# A nanobody against the strand surface of gp17

The site on tail completion protein gp17 from Methanobrevibacter sp. posed a mixed chemical problem. Its strands displayed aliphatic and aromatic side chains beside exposed backbone groups and acidic residues, so a binder had to cover greasy surface without stranding polar atoms away from water.

Target sequence: MVNAKKIYSQLLSNARILEIIPEENIFNSYPSLISQFPCIIFLDENQNDIEYADNKSLATRCSVSIHVFSKKIDGYPTTSEIALVVTEVMNNDFWNCSSNGEVSDPQQDVEHRVLNFNKSILY

Starting nanobody (VHH), 117 residues: QVQLQESGGGLVQAGGSLRLSCAASGSTSSINFMGWYRQAPGKQRELVAVILKTVIFYADSVKGRFTISRDNAKNTVYLQMDSLRPEDTAVYYCNAVDTGGNPKAYWGQGTQVTVSS

Every structure and outcome here reflects a prediction model's reading of the interface, and none was measured in a lab. Residues are numbered sequentially along each chain, not by an antibody scheme. Each step made replacements in the binder and was compared with the running best, initially the starting nanobody.

## The binder's loops across the strand face

Step 1 put histidine in place of Thr99 and asparagine in place of Pro103, and ranked far worse. Both original CDR3 residues had rested on target Val114, and Thr99 had made a backbone hydrogen bond to target Asn116. The variant could not be placed reliably, so disruption of that patch is only an inference.

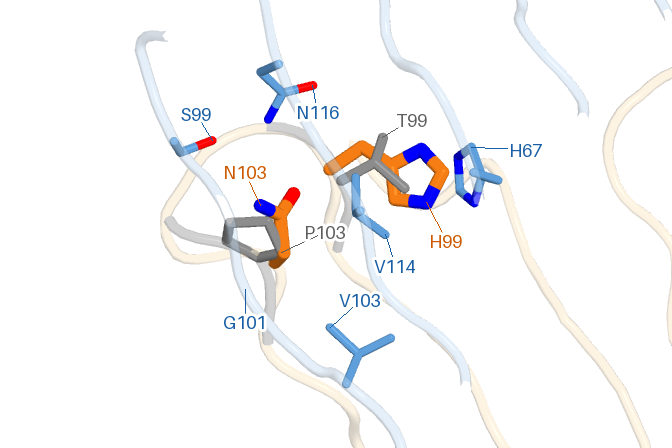
Replacements Asn103 and His99, overlaid on the earlier pose near target Val114 and Asn116, with old side chains gray, new ones orange and target residues blue. Here and below, any dashes link polar atoms that lie close in one sampled model; only those that persist from model to model count as bonds in the text.

With leucine in place of Phe33 and glycine in place of Leu52, step 2 had much lower predicted affinity. Phe33 in CDR1 had covered target Phe69 and His112, and Leu52 in CDR2 had covered target Ile41, Leu43 and His67. No dependable pose emerged, though shrinking both side chains plausibly left this central surface poorly filled.

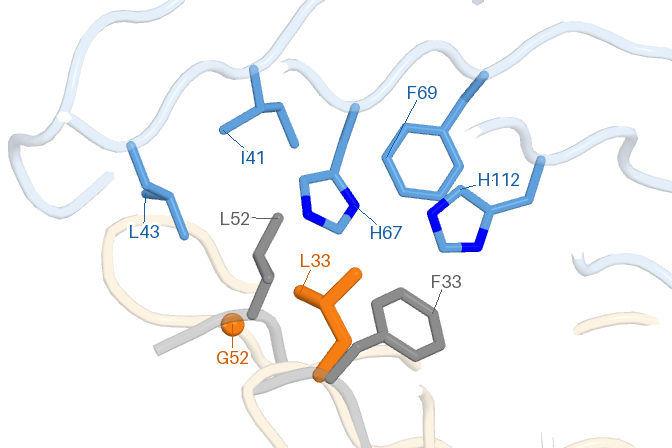
Replacements Leu33 and Gly52, overlaid on the earlier pose near target Ile41, Leu43, His67, Phe69 and His112.

Step 3, phenylalanine in place of Thr54 and histidine in place of Gly101, was predicted to be very harmful. Thr54 had touched target Pro31, while Gly101 had made backbone hydrogen bonds to target Ser99 and Asn116. Both replacements added bulk, but without a trustworthy pose the cause remained unclear.

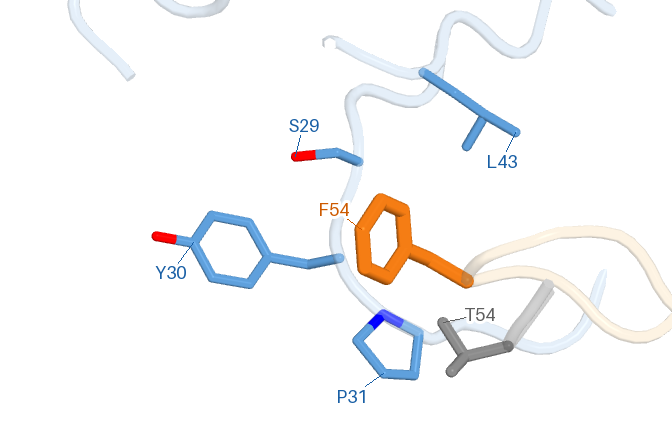
Replacement Phe54, overlaid on the earlier pose near target Tyr30 and Pro31.

## CDR2 and the strand edge

Aspartate in place of Asn32 and arginine in place of Phe57 made step 4 far inferior by the score. Asn32 had only grazed target Glu45, whereas Phe57 had lain against target Ile34 and Phe37. A charge would probably be costly on that nonpolar patch, although the variant's placement was too uncertain to show this.

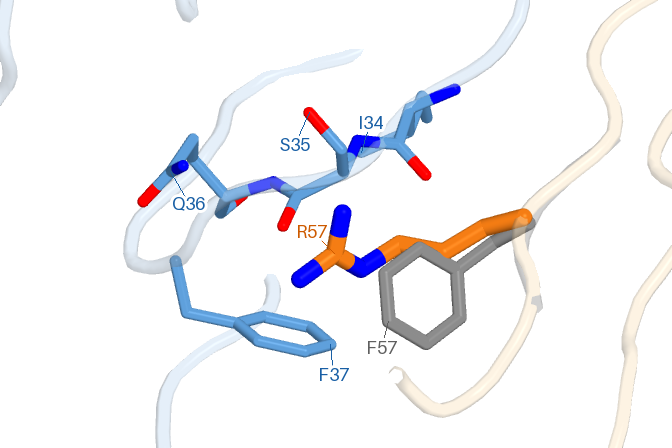
Replacement Arg57, overlaid on the earlier pose near target Ile34 and Phe37.

Step 5 put tyrosine in place of both Asn32 and Ile56, with tryptophan in place of Pro103, and ranked far worse. Ile56 had paired its backbone with target Ser32 and Ile34, and Pro103 had met target Val114. The large rings may have been hard to accommodate, but there was no reliable pose in which to check.

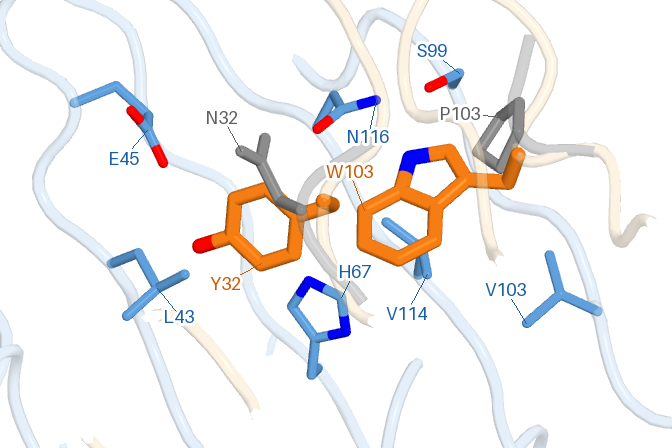
Replacements Trp103 and Tyr32, overlaid on the earlier pose near target Glu45 and Val114.

In step 6, glutamate in place of Thr54 and leucine in place of Phe57 gave higher predicted affinity. Glu54 stayed on target Pro31 and added backbone pairing with target Ser32. Leu57 kept target Ile34 and Phe37 and also reached Ser35.

Elsewhere, binder Tyr58 paired with the backbone of target Ile34, binder Phe33 met target His67, and binder Arg45 formed a salt bridge with target Asp105. The smaller leucine may have let CDR2 settle along the strand edge, though neither replacement was tested alone. Both were carried forward.

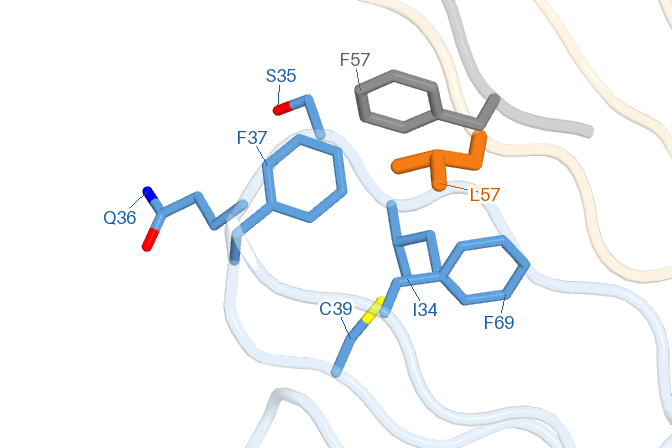
Leucine in place of Phe57, near target Ile34, Ser35 and Phe37.

Step 7 combined valine in place of Ile56, threonine in place of Leu57 and isoleucine in place of Val97, and was predicted to be strongly harmful. The old CDR2 residues had lined the target's Ser32 to Phe37 stretch, and Val97 had touched target Val103. No credible pose was found. A short, polar threonine may have suited the greasy patch poorly, but the other replacements could share the blame.

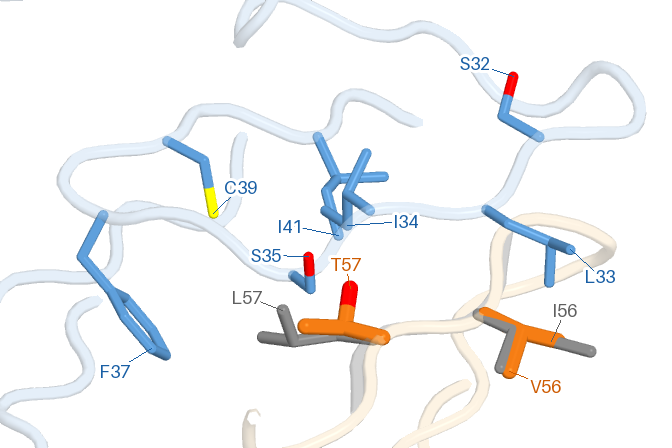
Replacements Thr57 and Val56, overlaid on the earlier pose near target Leu33, Ile34 and Phe37.

Glycine in place of Lys53, leucine in place of Ile56 and isoleucine in place of Leu57 left step 8 about level with the running best. Ile57 gave up target Ser35 and reached Ile41 and Phe69. However, Gly53 lost most of lysine's contact with target Ser29 and Leu43, Leu56 left target Leu33, and binder Arg45 lost its salt bridge. Gains and losses may have cancelled, and nothing was kept.

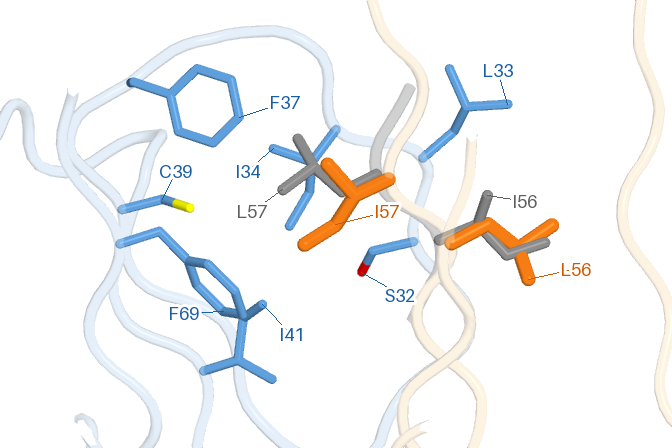
Replacements Ile57 and Leu56, near target Leu33, Ile41 and Phe69.

Step 9 put isoleucine in place of Leu57, leucine in place of Tyr58 and serine in place of Thr99, and ranked better. Ile57 nestled among target Ile34, Phe37, Ile41 and Phe69, a good chemical match for a branched hydrocarbon. Leu58 kept the backbone pairing with target Ile34 and added contact with target Leu33.

Binder Ser99 left target Val114 but retained the backbone hydrogen bond to target Asn116, while binder Gly101 lost its own bond to that residue. Binder Val97 gained target His112. Fuller nonpolar packing was a likely contributor, though the credit belonged to the set. This variant became the running best.

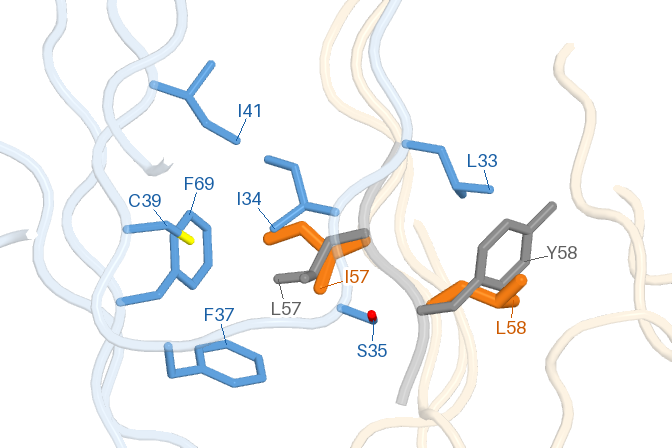
Replacements Ile57 and Leu58, near target Leu33, Ile34, Phe37, Ile41 and Phe69.

## The flanks of the strand face

Step 10, aspartate in place of Asn32 and arginine in place of Gly101, was predicted to be harmless but no help, and was not kept. Asp32 leaned on target Leu43 instead of brushing Glu45. Arg101 lost the backbone hydrogen bond to target Ser99, perhaps offset by a new one between binder Gly100 and target Asn116. This tolerance of Asp32 pointed to Arg57 as the likelier problem in step 4, albeit in a different background.

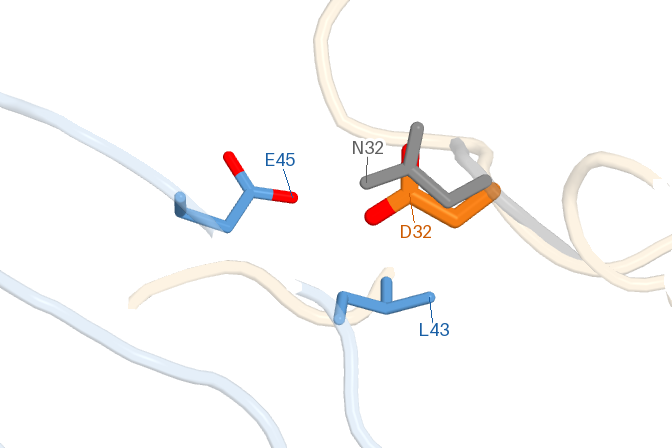
Aspartate in place of Asn32, near target Leu43 and Glu45.

Predicted affinity hardly moved in step 11, with aspartate in place of Asn32 and leucine in place of Ile56. Asp32 again met target Leu43. Leu56 lost target Leu33 but preserved backbone pairing with target Ser32 and Ile34, suggesting that the side-chain contact was dispensable. The running best stood.

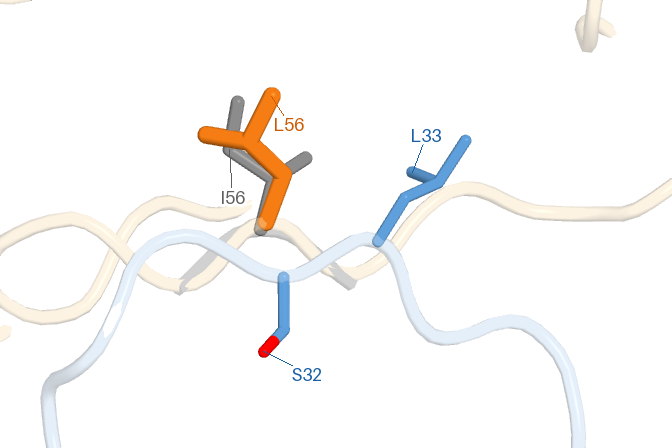
Leucine in place of Ile56, beside target Ser32 and Leu33.

Step 12 paired leucine in place of Ile56 with arginine in place of Gly101, and ranked about the same. Contact with target Leu33 and the bond to target Ser99 disappeared as before, while binder Asn32 and Gly100 gained hydrogen bonds to target Glu45 and Asn116, respectively. These polar contacts seemed exchangeable, and neither replacement was retained.

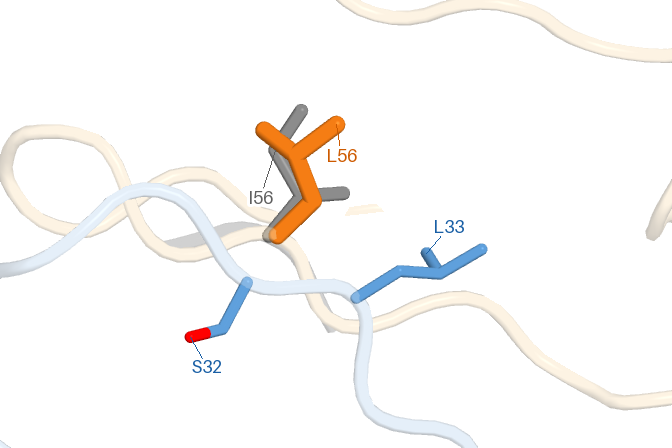
Replacement Leu56, with target Ser32 and Leu33.

Isoleucine in place of Val55 and arginine in place of Gly101 made step 13 equivalent by the score, so the running best remained. Like valine, Ile55 touched target Ser32, Ile34 and Ile41, and its extra carbon found no new partner. This time Arg101 kept the backbone hydrogen bond to target Ser99.

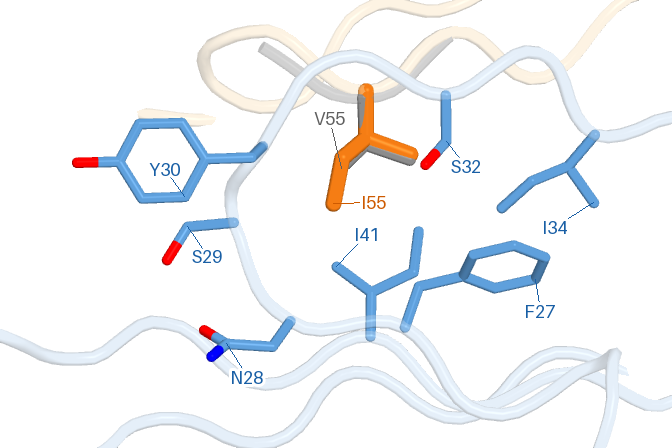
Isoleucine in place of Val55, near target Ser32, Ile34 and Ile41.

## CDR3 and the neighbouring strands

Step 14 put tyrosine in place of Gly100 and glutamine in place of Ala105, with little change in predicted affinity. Gly100 had skimmed target Asn116, and tyrosine found no lasting partner. Gln105 stayed against target Val103 and added hydrogen bonds to its backbone and to target Gln108. Such bonds may merely repay the cost of shedding water. The pair was not carried forward.

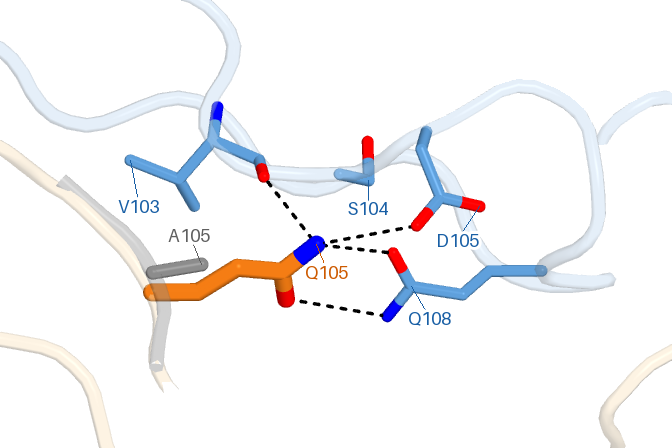
Glutamine in place of Ala105, near target Val103 and Gln108.

With methionine in place of Leu52, leucine in place of Ser99 and asparagine in place of Gly101, step 15 ranked worse. Met52 traded target Leu43 for Phe69. Leu99 gained packing against target His67 and Val114 but lost the backbone hydrogen bond to target Asn116. Asn101 lost the bond to target Ser99, and binder Val97 left target His112. The added nonpolar contact apparently did not make up for a less well seated CDR3.

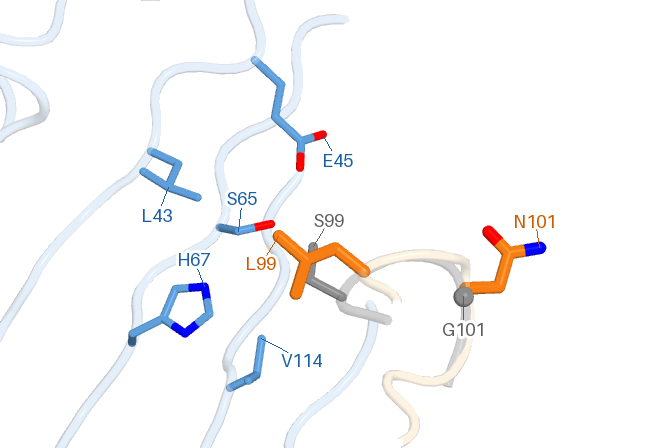
Replacements Leu99 and Asn101, with target His67 and Val114.

Step 16 brought arginine in place of Glu54, isoleucine in place of Val55 and methionine in place of Ala105, and was predicted to be neutral. Arg54 preserved the contacts with target Pro31 and Ser32 despite its reversed charge, suggesting that charge mattered little there. Ile55 shifted from target Ser32 and Ile34 toward Ser29, and Met105 added target Ser104 and His112. Meanwhile, binder Leu52 lost target Ile41 and His67. The running best was unchanged.

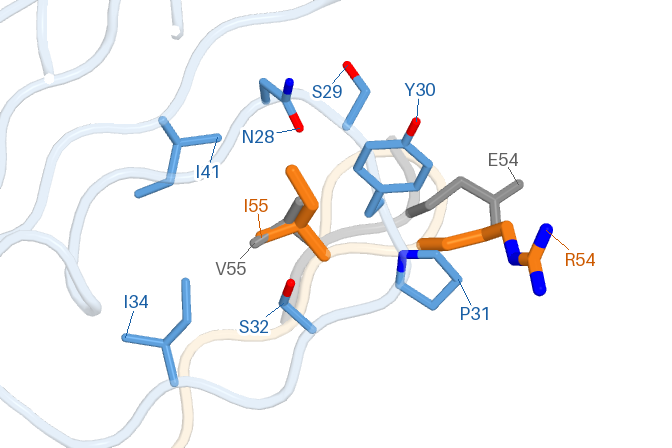
Replacements Ile55 and Arg54, near target Ser29, Pro31, Ser32 and Ile41.

In step 17, threonine in place of Ile56, isoleucine in place of Ser99 and asparagine in place of Pro103 gave lower predicted affinity. Thr56 preserved the old contacts, and Asn103 stayed on target Val114 while adding a hydrogen bond to target Asn116. Ile99, however, exchanged its backbone bond to target Asn116 for contact with Val114. Binder Val97 again left target His112, and binder Gly101 lost target Ser99. The resemblance to step 15 suggested that bulky hydrocarbons at binder position 99 unsettled the loop.

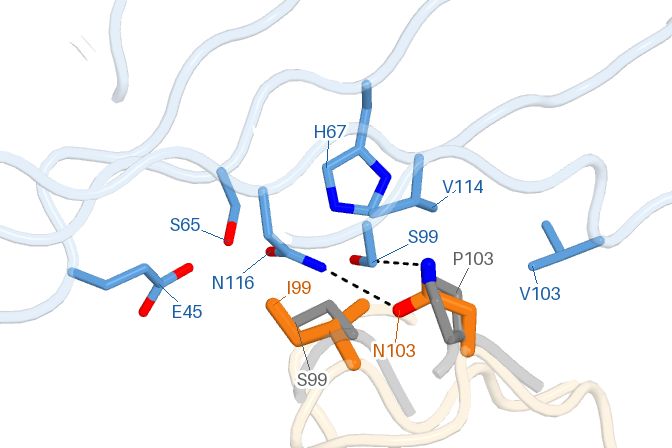
Replacements Asn103 and Ile99, near target Val114 and Asn116.

Asparagine in place of Gly101 and serine in place of Asn102 left step 18 comparable by the score, and neither was kept. Asn101 only grazed target Ser99, where glycine had made a backbone hydrogen bond, but binder Gly100 gained one to target Asn116. Binder position 102 had no persistent partner before or after.

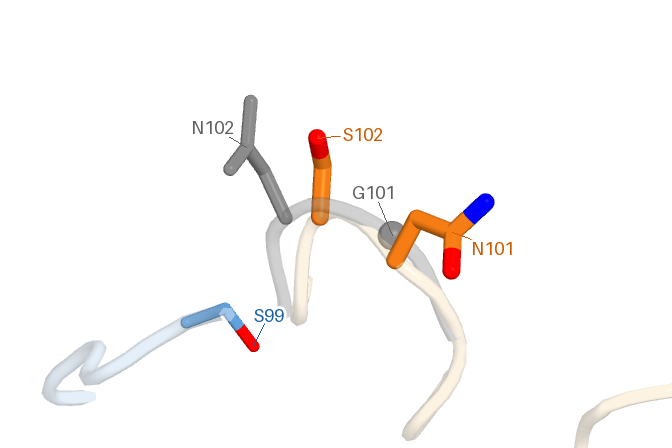
Replacements Asn101 and Ser102, with target Ser99.

Step 19 put methionine in place of Glu54, asparagine in place of Ser99 and lysine in place of Gly100, and ranked about level with the running best, which stayed. Met54 retained target Pro31 and Ser32, and Lys100 merely brushed target Gln47 and Asn116. Asn99 kept the backbone hydrogen bond to target Asn116 and added a bond to target Ser65. Binder Val97 lost target His112 here too, so the missing backbone bond at position 99 seemed the better explanation for steps 15 and 17.

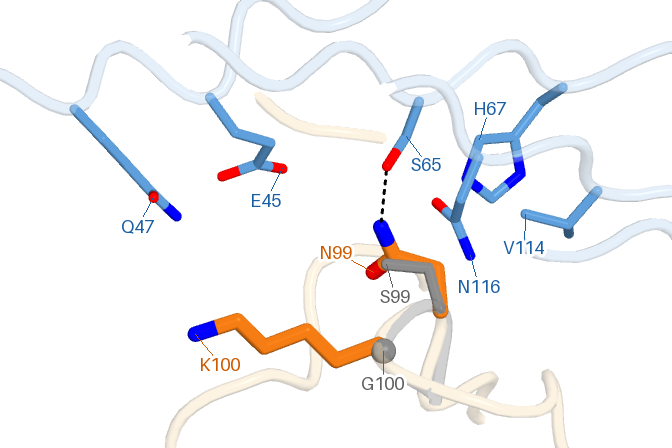
Replacements Asn99 and Lys100, near target Gln47, Ser65 and Asn116.

## The whole interface

The overall best came from step 9 and ranked far better than the start, with a confidently predicted interface. It carried Glu54, Ile57, Leu58 and Ser99.

Final sequence: QVQLQESGGGLVQAGGSLRLSCAASGSTSSINFMGWYRQAPGKQRELVAVILKEVIILADSVKGRFTISRDNAKNTVYLQMDSLRPEDTAVYYCNAVDSGGNPKAYWGQGTQVTVSS

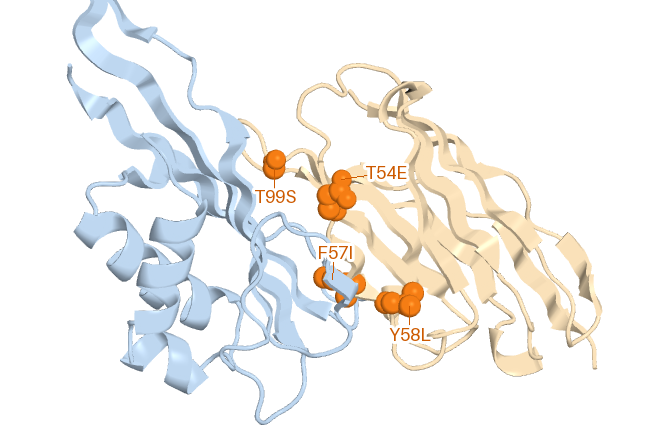
The final complex, with the target pale blue, the binder pale orange and side chains that differ from the start as orange spheres.

The predictions favored a CDR2 whose backbone at positions 54, 56 and 58 paired with target Ser32 and Ile34, supported by aliphatic side chains at binder positions 55, 57 and 58. Binder Phe33 and Leu52 covered the central strand face, while framework Tyr37, Arg45, Leu47 and Trp107 held the target's Gln107 to Val110 stretch and were never varied. At binder position 99, the preference was for a compact polar residue that preserved the backbone bond to target Asn116. Binder positions 54, 100, 101 and 105 accepted varied side chains in the later designs.

Although every replacement was tested in company, the predictions argued against charged or small polar residues at binder position 57, bulky hydrocarbons at 99, shrinking 33 and 52 together, and crowding several new rings into the loops.